The target is an Asp23 family protein from Actinocatenispora rupis, and the starting binder is a 120-residue nanobody.

Target sequence: MDVMTDPNVAARVLARICRLAAARVPGVAAVTSVAVDPTGVSPRPPGAAVRLDVQVDGTVSAPDAAAAVRAAVRDELARAGFRTTWVDVTVTVLGYPRPR

Starting design: QVQLQESGGGSVQAGGSLRLSCVASGSVDVPLAADWYRQAPGKQRELVAGINLAGGTRYGDFVKGRFTISRDNAKNTVYLQMDSLKPEDTAVYYCAARLLGPDDYIDYYWGHGTQVTVSS

Folding the sequences together gives this model.
């Protein structure tokens, strides 16, 4: 019986689901990179560190978008059973909405 | 198409054991989370056991150590080992899982259920 997840499987799967979680945040136009490092696969809840690069469309501020992405990623990690070590989000703003 | 299929149900006498299996097909990778639920006639569906990606488990209070959930990622299969079965465990048992589909959608899928009958 396998009580613990293989770290290579965890990194691959976590990167994919974190990218999808970030992509659903309002104002995020694209997620251009995701890197996940699962830290500590001991009997305690394992941790994960995540780095994301996102592009936003300007409908929300870059700090607000980054905060929302961090929250979405933290929620996704928790749902998968991982503690968040840290989440680092780099934001590029593509443009802004203009009222006509 | 993404699907879940249970097997391993059947009839046993009280005190007996069964092992249920749930195979996920059509998903991109291993289940993100998997749960077993049960529903007896006239009752609401209730959580039996769950397992997350990290391997953390949870159990309904009525289980009291009698059941064990596990997973085999190489086979895309989730198991429920049921020991010390009681007549009140008689129900249809459903596998449910959070799965990633080929078009990058994550959704929660349900199997069709497998009957477990425990007689005195």
């Amino acid at each position: 019986m396998d009580v613990m997840t293989d770290p290579n499987v965890a990194a691959r799967v976590l990167a994919r689901i974190c990218r999808l979680a970030a992509a659903r945040v309002p104002g995020v136009a694209a997620v251009t990179s995701v890197a996940v490092d699962p830290t500590g696969v001991s009997p305690r809840p394992p941790g994960a560190a995540v780095r994301l690069d996102v592009q936003v469309d300007g409908t929300v501020s870059a700090p607000d978008a980054a905060a929302a992405v961090r929250a979405a990623v933290r929620d996704e990690l928790a749902r998968a059973g991982f503690r968040t070590t840290w989440v680092d989000v780099t934001v590029t703003v593509l443009g802004y909405p203009r009222p006509r | 198409q993404v699907q879940l299929q249970e097997s391993g149900g059947g009839s046993v006498q009280a005190g007996g054991s069964l092992r249920l299996s749930c195979v996920a097909s059509g998903s991109v990778d291993v289940p993100l989370a998997a749960d077993w639920y049960r529903q007896a006639p006239g009752k609401q569906r209730e959580l039996v056991a769950g397992i997350n990606l990290a391997g953390g488990t949870r159990y309904g209070d009525f289980v009291k150590g009698r059941f064990t959930i596990s997973r085999d990622n190489a086979k895309n299969t989730v198991y429920l080992q049921m020991d010390s079965l009681k007549p009140e465990d008689t129900a249809v048992y459903y596998c449910a899982a959070r799965l990633l589909g080929p078009d990058d959608y994550i959704d929660y899928y349900w199997g069709h259920g497998t009957q477990v009958t425990v007689s005195s």

Every structure and outcome here is a computed prediction, and nothing has been measured. Residues are numbered sequentially along each chain, not by an antibody scheme.

All three binding loops meet the target. In CDR1, D29 forms a salt bridge with target R12, and L32 rests on target I17. In CDR2, N52, L53 and A54 gather around target A80 and a neighboring nonpolar patch. CDR3 lays L100 and I106 along a target helix, while R98 pairs with target E76, and D104 with target R16 and R19.

Each round mutates the working design, meaning the best binder so far.

## Round 1

Problem: R98L/L100R/D104S replaces both CDR3 residues that form salt bridges, plus a leucine lying against target R16. Would you expect it to help the binder engage?

Solution: No, predicted engagement is far worse, and the starting design stays. No reliable pose emerges. Removing salt bridges while bringing arginine toward an arginine-rich helix is a plausible cause.

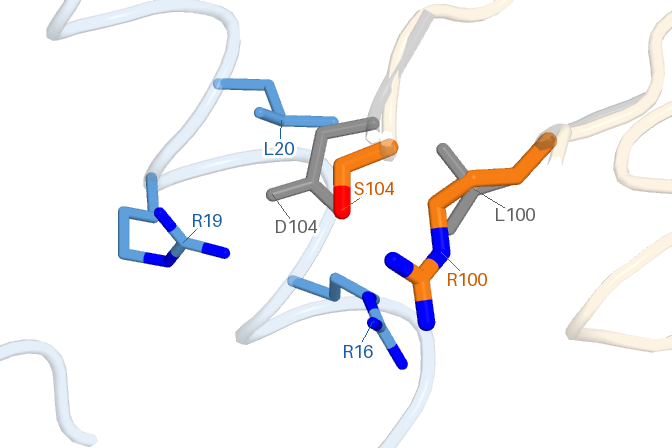
D104S and L100R are overlaid on the earlier pose, with old side chains gray, new ones orange and target R16, R19 and L20 blue. Each close-up shows one of several predicted models, with close polar atoms joined by dashes; the text goes by what most predictions agree on, which may be fewer bonds.

## Round 2

Problem: Binder L53 touches target V13, L14, A80 and F82 and hydrogen-bonds to target T5; binder G101 has no steady partner. Does L53F/G101L improve predicted binding?

Solution: Yes, and both mutations are kept. F53 nestles among target M4, A10, V13, L14 and A80, and the L101 backbone hydrogen-bonds to target R16, though D29 loses target R12. The larger ring may fill the nonpolar patch better, but either mutation could be responsible.

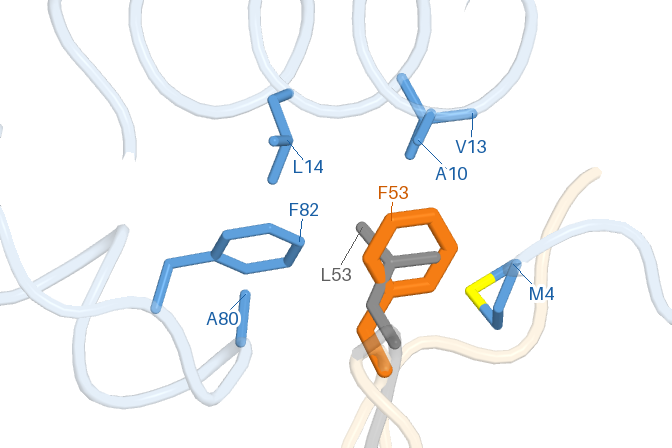
L53F is shown with target M4, A10, V13, L14, A80 and F82.

## Round 3

Problem: Binder N52 contacts target A80 and G81, and binder I106 covers target I17 and L20. True or false: N52T/I106D weakens predicted binding.

Solution: True, greatly, so the pair is dropped. T52 keeps the same partners. D106 bridges to target R24 but sits near the negative target E76, and that repulsion, along with lost packing, may outweigh the bridge here.

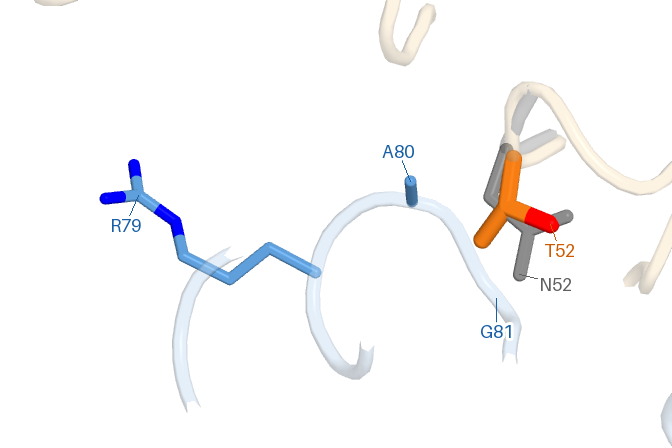
N52T is shown with target R79, A80 and G81.

## Round 4

Problem: Binder D104 pairs with target R16 and touches target L20, while I106 covers target I17 and L20. Does D104A/I106P compromise modelled recognition?

Solution: Yes, severely, and it is discarded. The binder finds no convincing placement. Alanine cannot form a salt bridge, and proline may distort the loop.

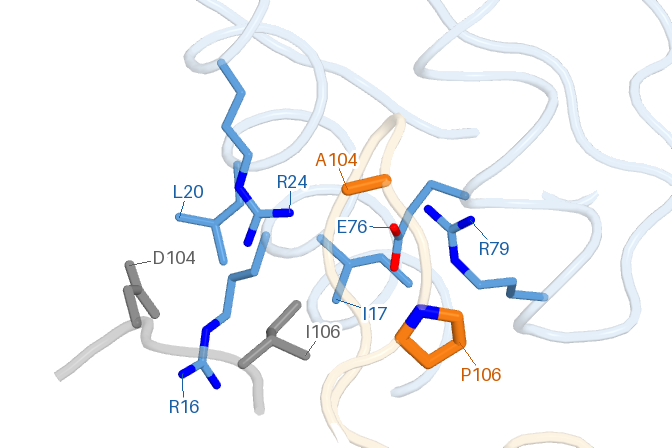
I106P and D104A are overlaid on the earlier pose near target R16, I17 and L20.

## Round 5

Problem: Binder D29 and D104 both now pair with target R16, L32 touches target I17, and R98 pairs with target E76. Would you expect D29L/L32W/R98K/D104N to aid engagement?

Solution: No, it should hinder engagement badly, and the working design stands. The pose is too uncertain to read, but neutralizing both acids facing target R16 is a likely cost, and tryptophan may be too bulky.

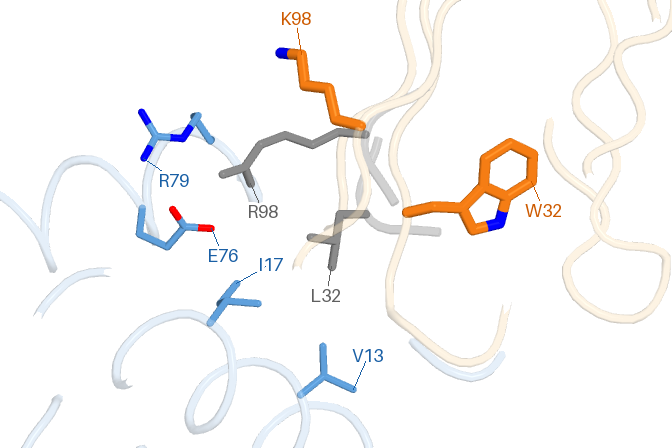
R98K and L32W are overlaid on the earlier pose near target V13, I17, E76 and R79.

## Round 6

Problem: Binder N52 touches target A80 and G81, while F53 fills the nonpolar patch and shares a backbone hydrogen bond with target A80. Does N52T/F53I improve computed binding?

Solution: No, it is far worse and is rejected. T52 retains only target G81. I53 touches target A10, V13 and A80, but loses target M4, L14 and the backbone bond. A smaller, branched side chain probably reaches less of the patch.

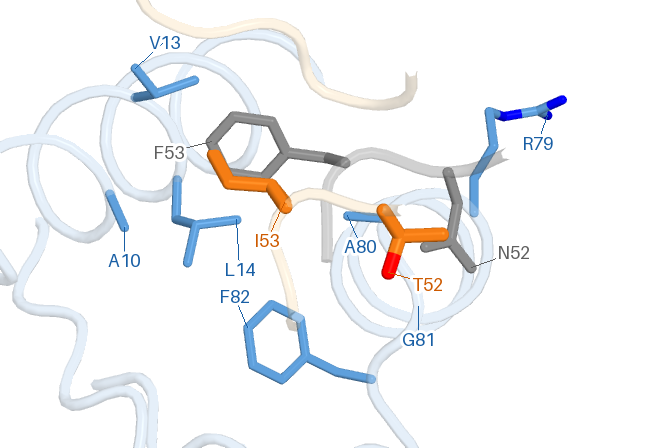
F53I and N52T appear with target A10, V13, L14, A80 and G81.

## Round 7

Problem: Binder P31, D103 and Y105 make no lasting target contacts. True or false: P31I/D103P/Y105S makes a weaker predicted binder.

Solution: False, predicted binding strengthens, and all three carry forward. The P103 backbone hydrogen-bonds to target R16, S105 grazes target L20, and I31 stays unengaged. L100 gains target I17, while F53 loses target M4. Proline may steady CDR3 in a useful shape, although its effect is not isolated.

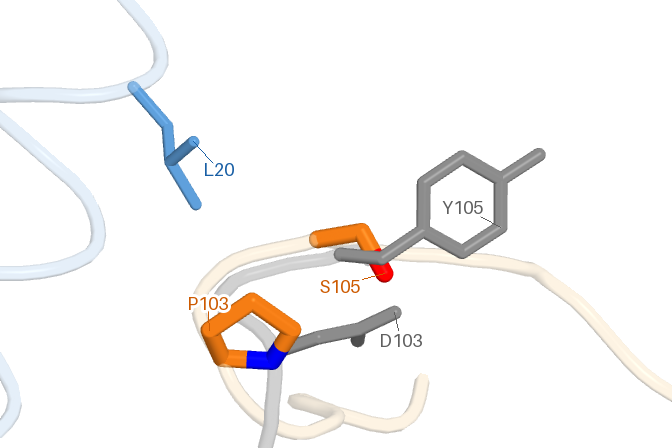
Y105S and D103P appear with target L20.

## Round 8

Problem: Binder D29 pairs with target R16, and A54 tucks against target P46, G81 and F82. Does D29Y/A54L compromise predicted recognition?

Solution: Yes, heavily, so neither is kept. Y29 only brushes target R16, while L54 adds target M4 and A80. The extra contact may reflect crowding, or may simply fail to repay the lost salt bridge.

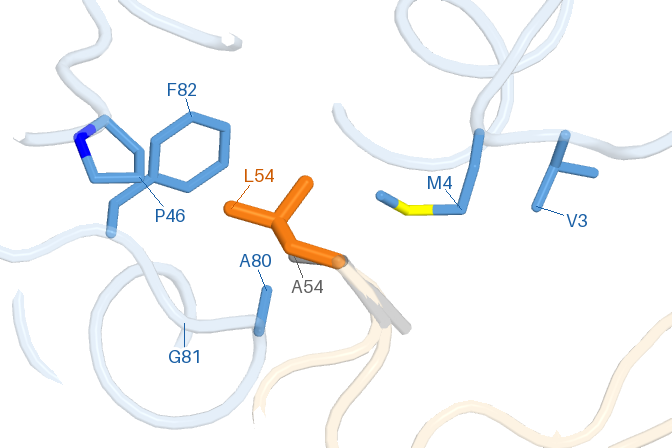
A54L appears with target M4, P46, A80, G81 and F82.

## Round 9

Problem: Binder F53 and A54 cover the nonpolar patch, each bonding to the backbone of target A80. Would you expect F53S/A54K to help engagement?

Solution: No, predicted engagement falls sharply, and the pair is set aside. No dependable pose remains. A small polar residue and a long charged one probably make poor partners for this greasy surface.

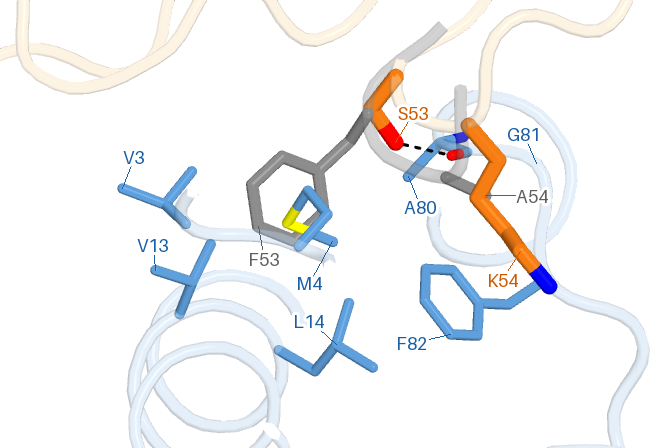
F53S and A54K are drawn with target V13, L14, A80 and F82.

## Round 10

Problem: Binder L100 lies on target R16 and I17, P103 bonds to target R16, and I106 covers target I17 and L20. Does L100I/P103Q/I106L improve modelled binding?

Solution: No, it worsens, and the working design is unchanged. I100 only skims the helix, Q103 loses the hydrogen bond, and L106 keeps just target L20. Leucine and isoleucine are the same size, so branching may matter, as may proline's rigidity.

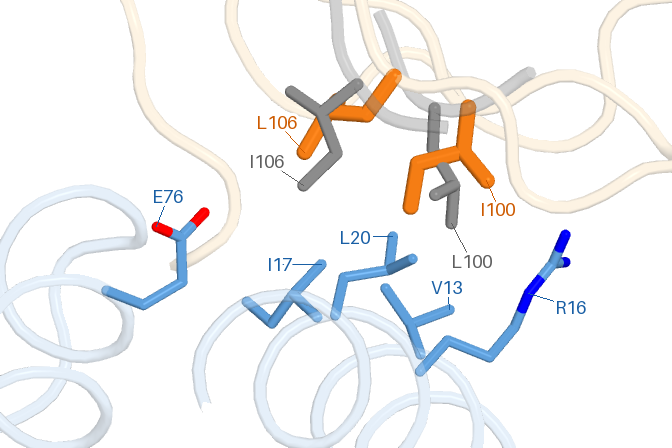
L100I and I106L are drawn with target V13, R16, I17 and L20.

## Round 11

Problem: Binder F53 occupies the nonpolar patch, while L100 and D104 both meet target R16. True or false: F53P/L100Q/D104E weakens predicted binding.

Solution: True, by a wide margin, and it is dropped. The binder cannot be placed with confidence. Proline lacks both an aromatic ring and a backbone NH, which could undo the grip on target A80; the CDR3 mutations may add to the damage.

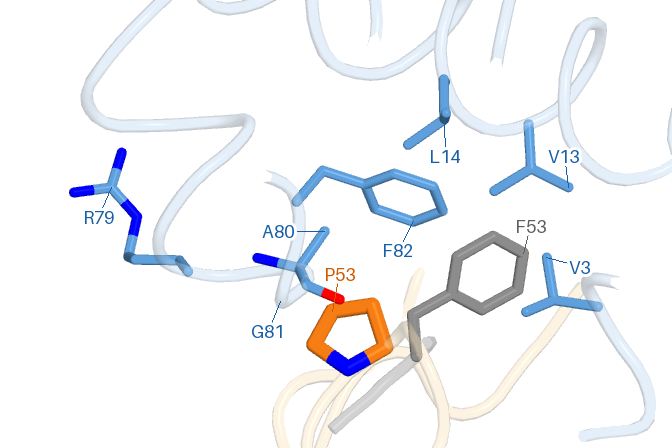
F53P is overlaid on the earlier pose near target V13, L14, A80 and F82.

## Round 12

Problem: Binder A54 touches target P46, G81 and F82, and R98 pairs with target E76 near the positive target R79. Does A54G/R98Y compromise computed recognition?

Solution: Yes, so both are left behind. G54 keeps only its backbone bond, and Y98 leans on target R79 without a salt bridge. Easing the repulsion apparently does not make up for losing a methyl group and a charge pair.

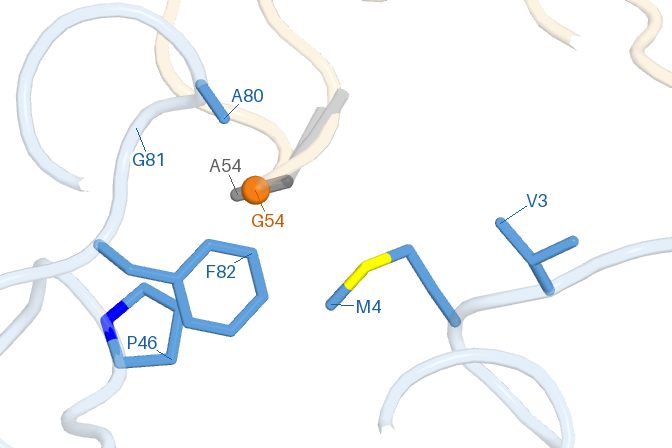
A54G is shown with target P46, A80, G81 and F82.

## Round 13

Problem: Binder L32 rests on target I17, and S105 grazes target L20. Would you expect L32M/S105I to help engagement?

Solution: No, it should hinder engagement and is not kept. M32 reaches target V13 as well as I17, but I105 has no steady partner. I106 loses target I17 and R98 nears the positive target R24, suggesting an unfavorable shift in CDR3.

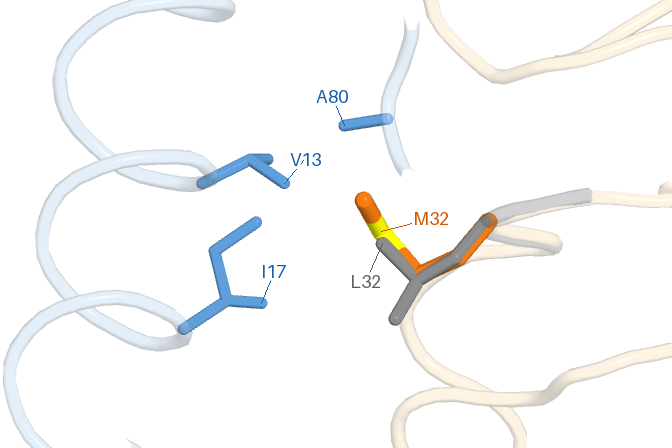
L32M is shown with target V13, I17 and A80.

## Round 14

Problem: Binder A33 and Y108 lack steady contacts, N52 touches target A80 and G81, and I106 covers target I17 and L20. Does A33E/N52T/I106D/Y108N improve predicted binding?

Solution: Yes, and all four join the working design. E33 brushes target R79, T52 keeps its partners, and N108 stays unengaged. D106 touches target L20 and bridges to target R24, while framework N73 gains target V3.

N52T/I106D fares badly in round 3, so A33E, Y108N or both make the difference. D106 shows no close approach to target E76 this time, which may let its bridge pay off.

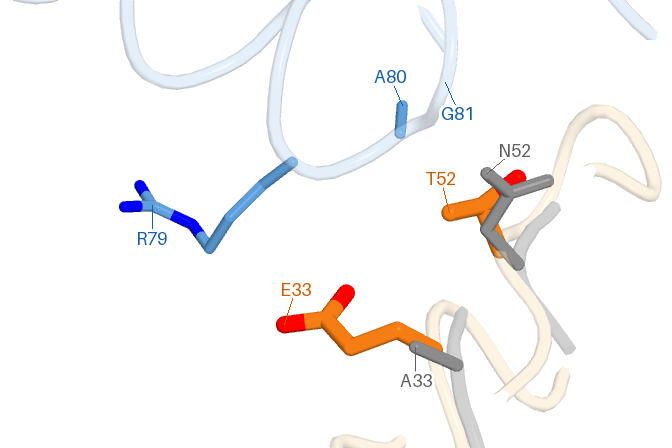
N52T and A33E appear with target R79, A80 and G81.

## Round 15

Problem: Binder D29 pairs with target R16, A54 sits against target P46, G81 and F82, and P102 and S105 skim target R16 and L20, respectively. True or false: D29S/A54L/P102G/S105D weakens modelled binding.

Solution: True, drastically, and it is rejected. With no trustworthy pose, the lost bridge, crowding at position 54 and a floppier CDR3 are only suspects.

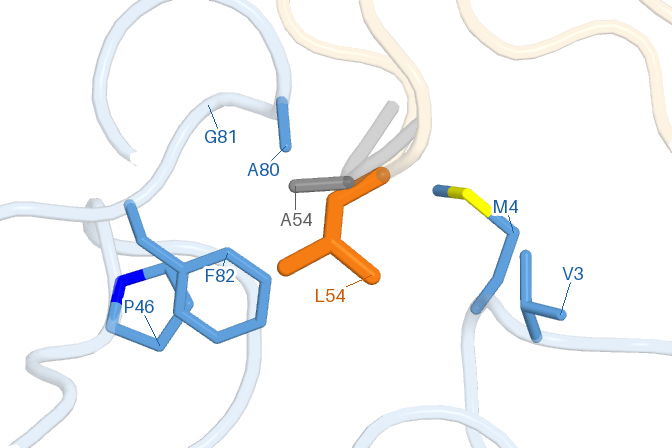
A54L appears with target M4, P46, G81 and F82.

## Round 16

Problem: Binder D29, L101 and, faintly, P102 meet target R16, while R98 pairs with target E76. Does D29E/R98K/L101D/P102D compromise predicted recognition?

Solution: Yes, severely, so the working design stands. E29 and K98 preserve their bridges, and D102 gains one to target R16. However, that arginine loses its bridge to D104 and its backbone bond to position 101. The clustered acids may compete for one partner and repel each other.

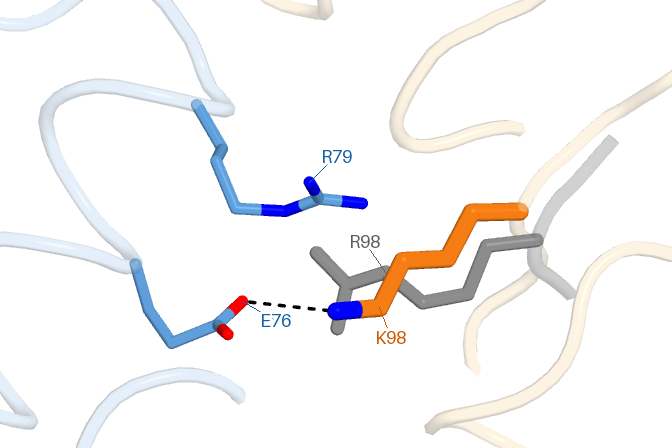
R98K is drawn with target E76 and R79.

## Round 17

Problem: Binder D29 bridges to target R16, and A54 fits against target P46, G81 and F82. Would you expect D29E/A54V to help engagement?

Solution: No, predicted engagement declines, and neither is kept. E29 holds the bridge, V54 trades target P46 for target M4 and A80, and L100 loses target I17. Added bulk may shift the binder, but the contacts give no clear explanation.

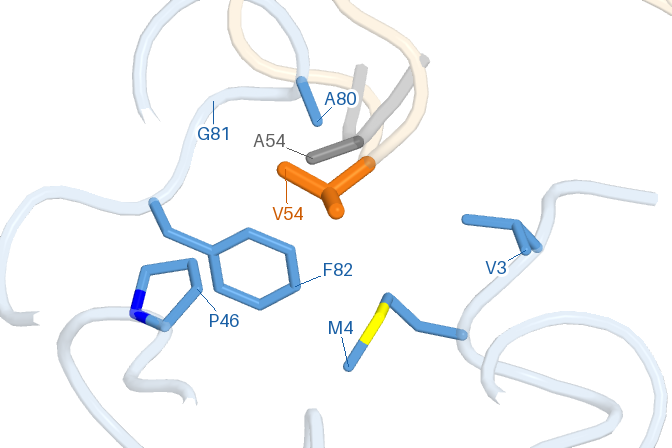
A54V is drawn with target M4, P46, A80, G81 and F82.

## Round 18

Problem: Binder E33 brushes target R79, and A54 meets target P46, G81 and F82. Does E33Y/A54E improve computed binding?

Solution: No, it is far worse and is discarded. Y33 hydrogen-bonds to target R79 and E54 bridges to target R44, yet binder V30, N73 and R98 lose target V13, V3 and E76, respectively. The new bonds seem to come at the expense of the wider fit.

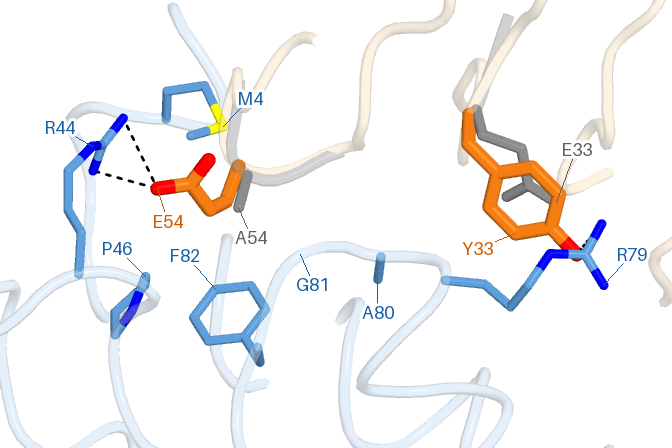
A54E and E33Y are shown with target R44, P46, R79 and F82.

## What this target wants

The best design comes from round 14. It carries P31I/A33E/N52T/L53F/G101L/D103P/Y105S/I106D/Y108N and is predicted to bind far better than the start, with a confidently modelled interface.

Final design: QVQLQESGGGSVQAGGSLRLSCVASGSVDVILEADWYRQAPGKQRELVAGITFAGGTRYGDFVKGRFTISRDNAKNTVYLQMDSLKPEDTAVYYCAARLLLPPDSDDNYWGHGTQVTVSS

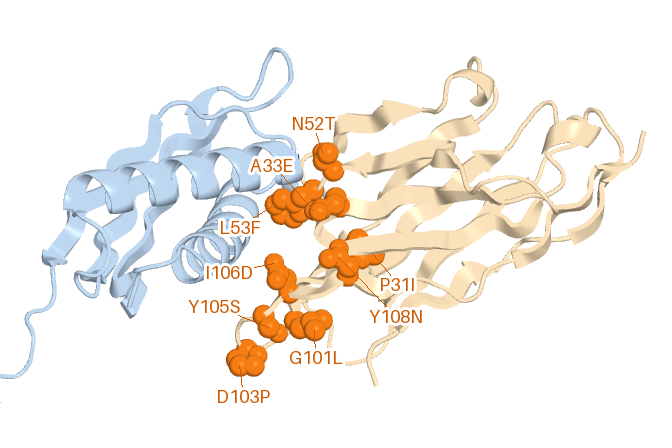
The final complex shows the target in pale blue and the binder in pale orange, with mutated side chains as orange spheres.

Because mutations come in groups, preferences at single positions are inferences. In CDR2, the predictions favor an aromatic F53 on target A10, V13, L14 and F82, beside a small A54, with both backbones bonded to target A80. Every variant with a larger or smaller residue at 54 fares worse.

Along the target helix, they favor nonpolar V30, L32 and L100 over target V13 and I17. Target R16 is held by binder aspartates 29 and 104 and the backbones of L101 and P103. Binder R98 pairs with target E76, and D106 with target R24, though that aspartate is favored only in company with the other round 14 mutations.

The predictions argue against removing the acids that face target R16, crowding more around it, placing serine or proline at 53, and gaining new contacts at the cost of established ones.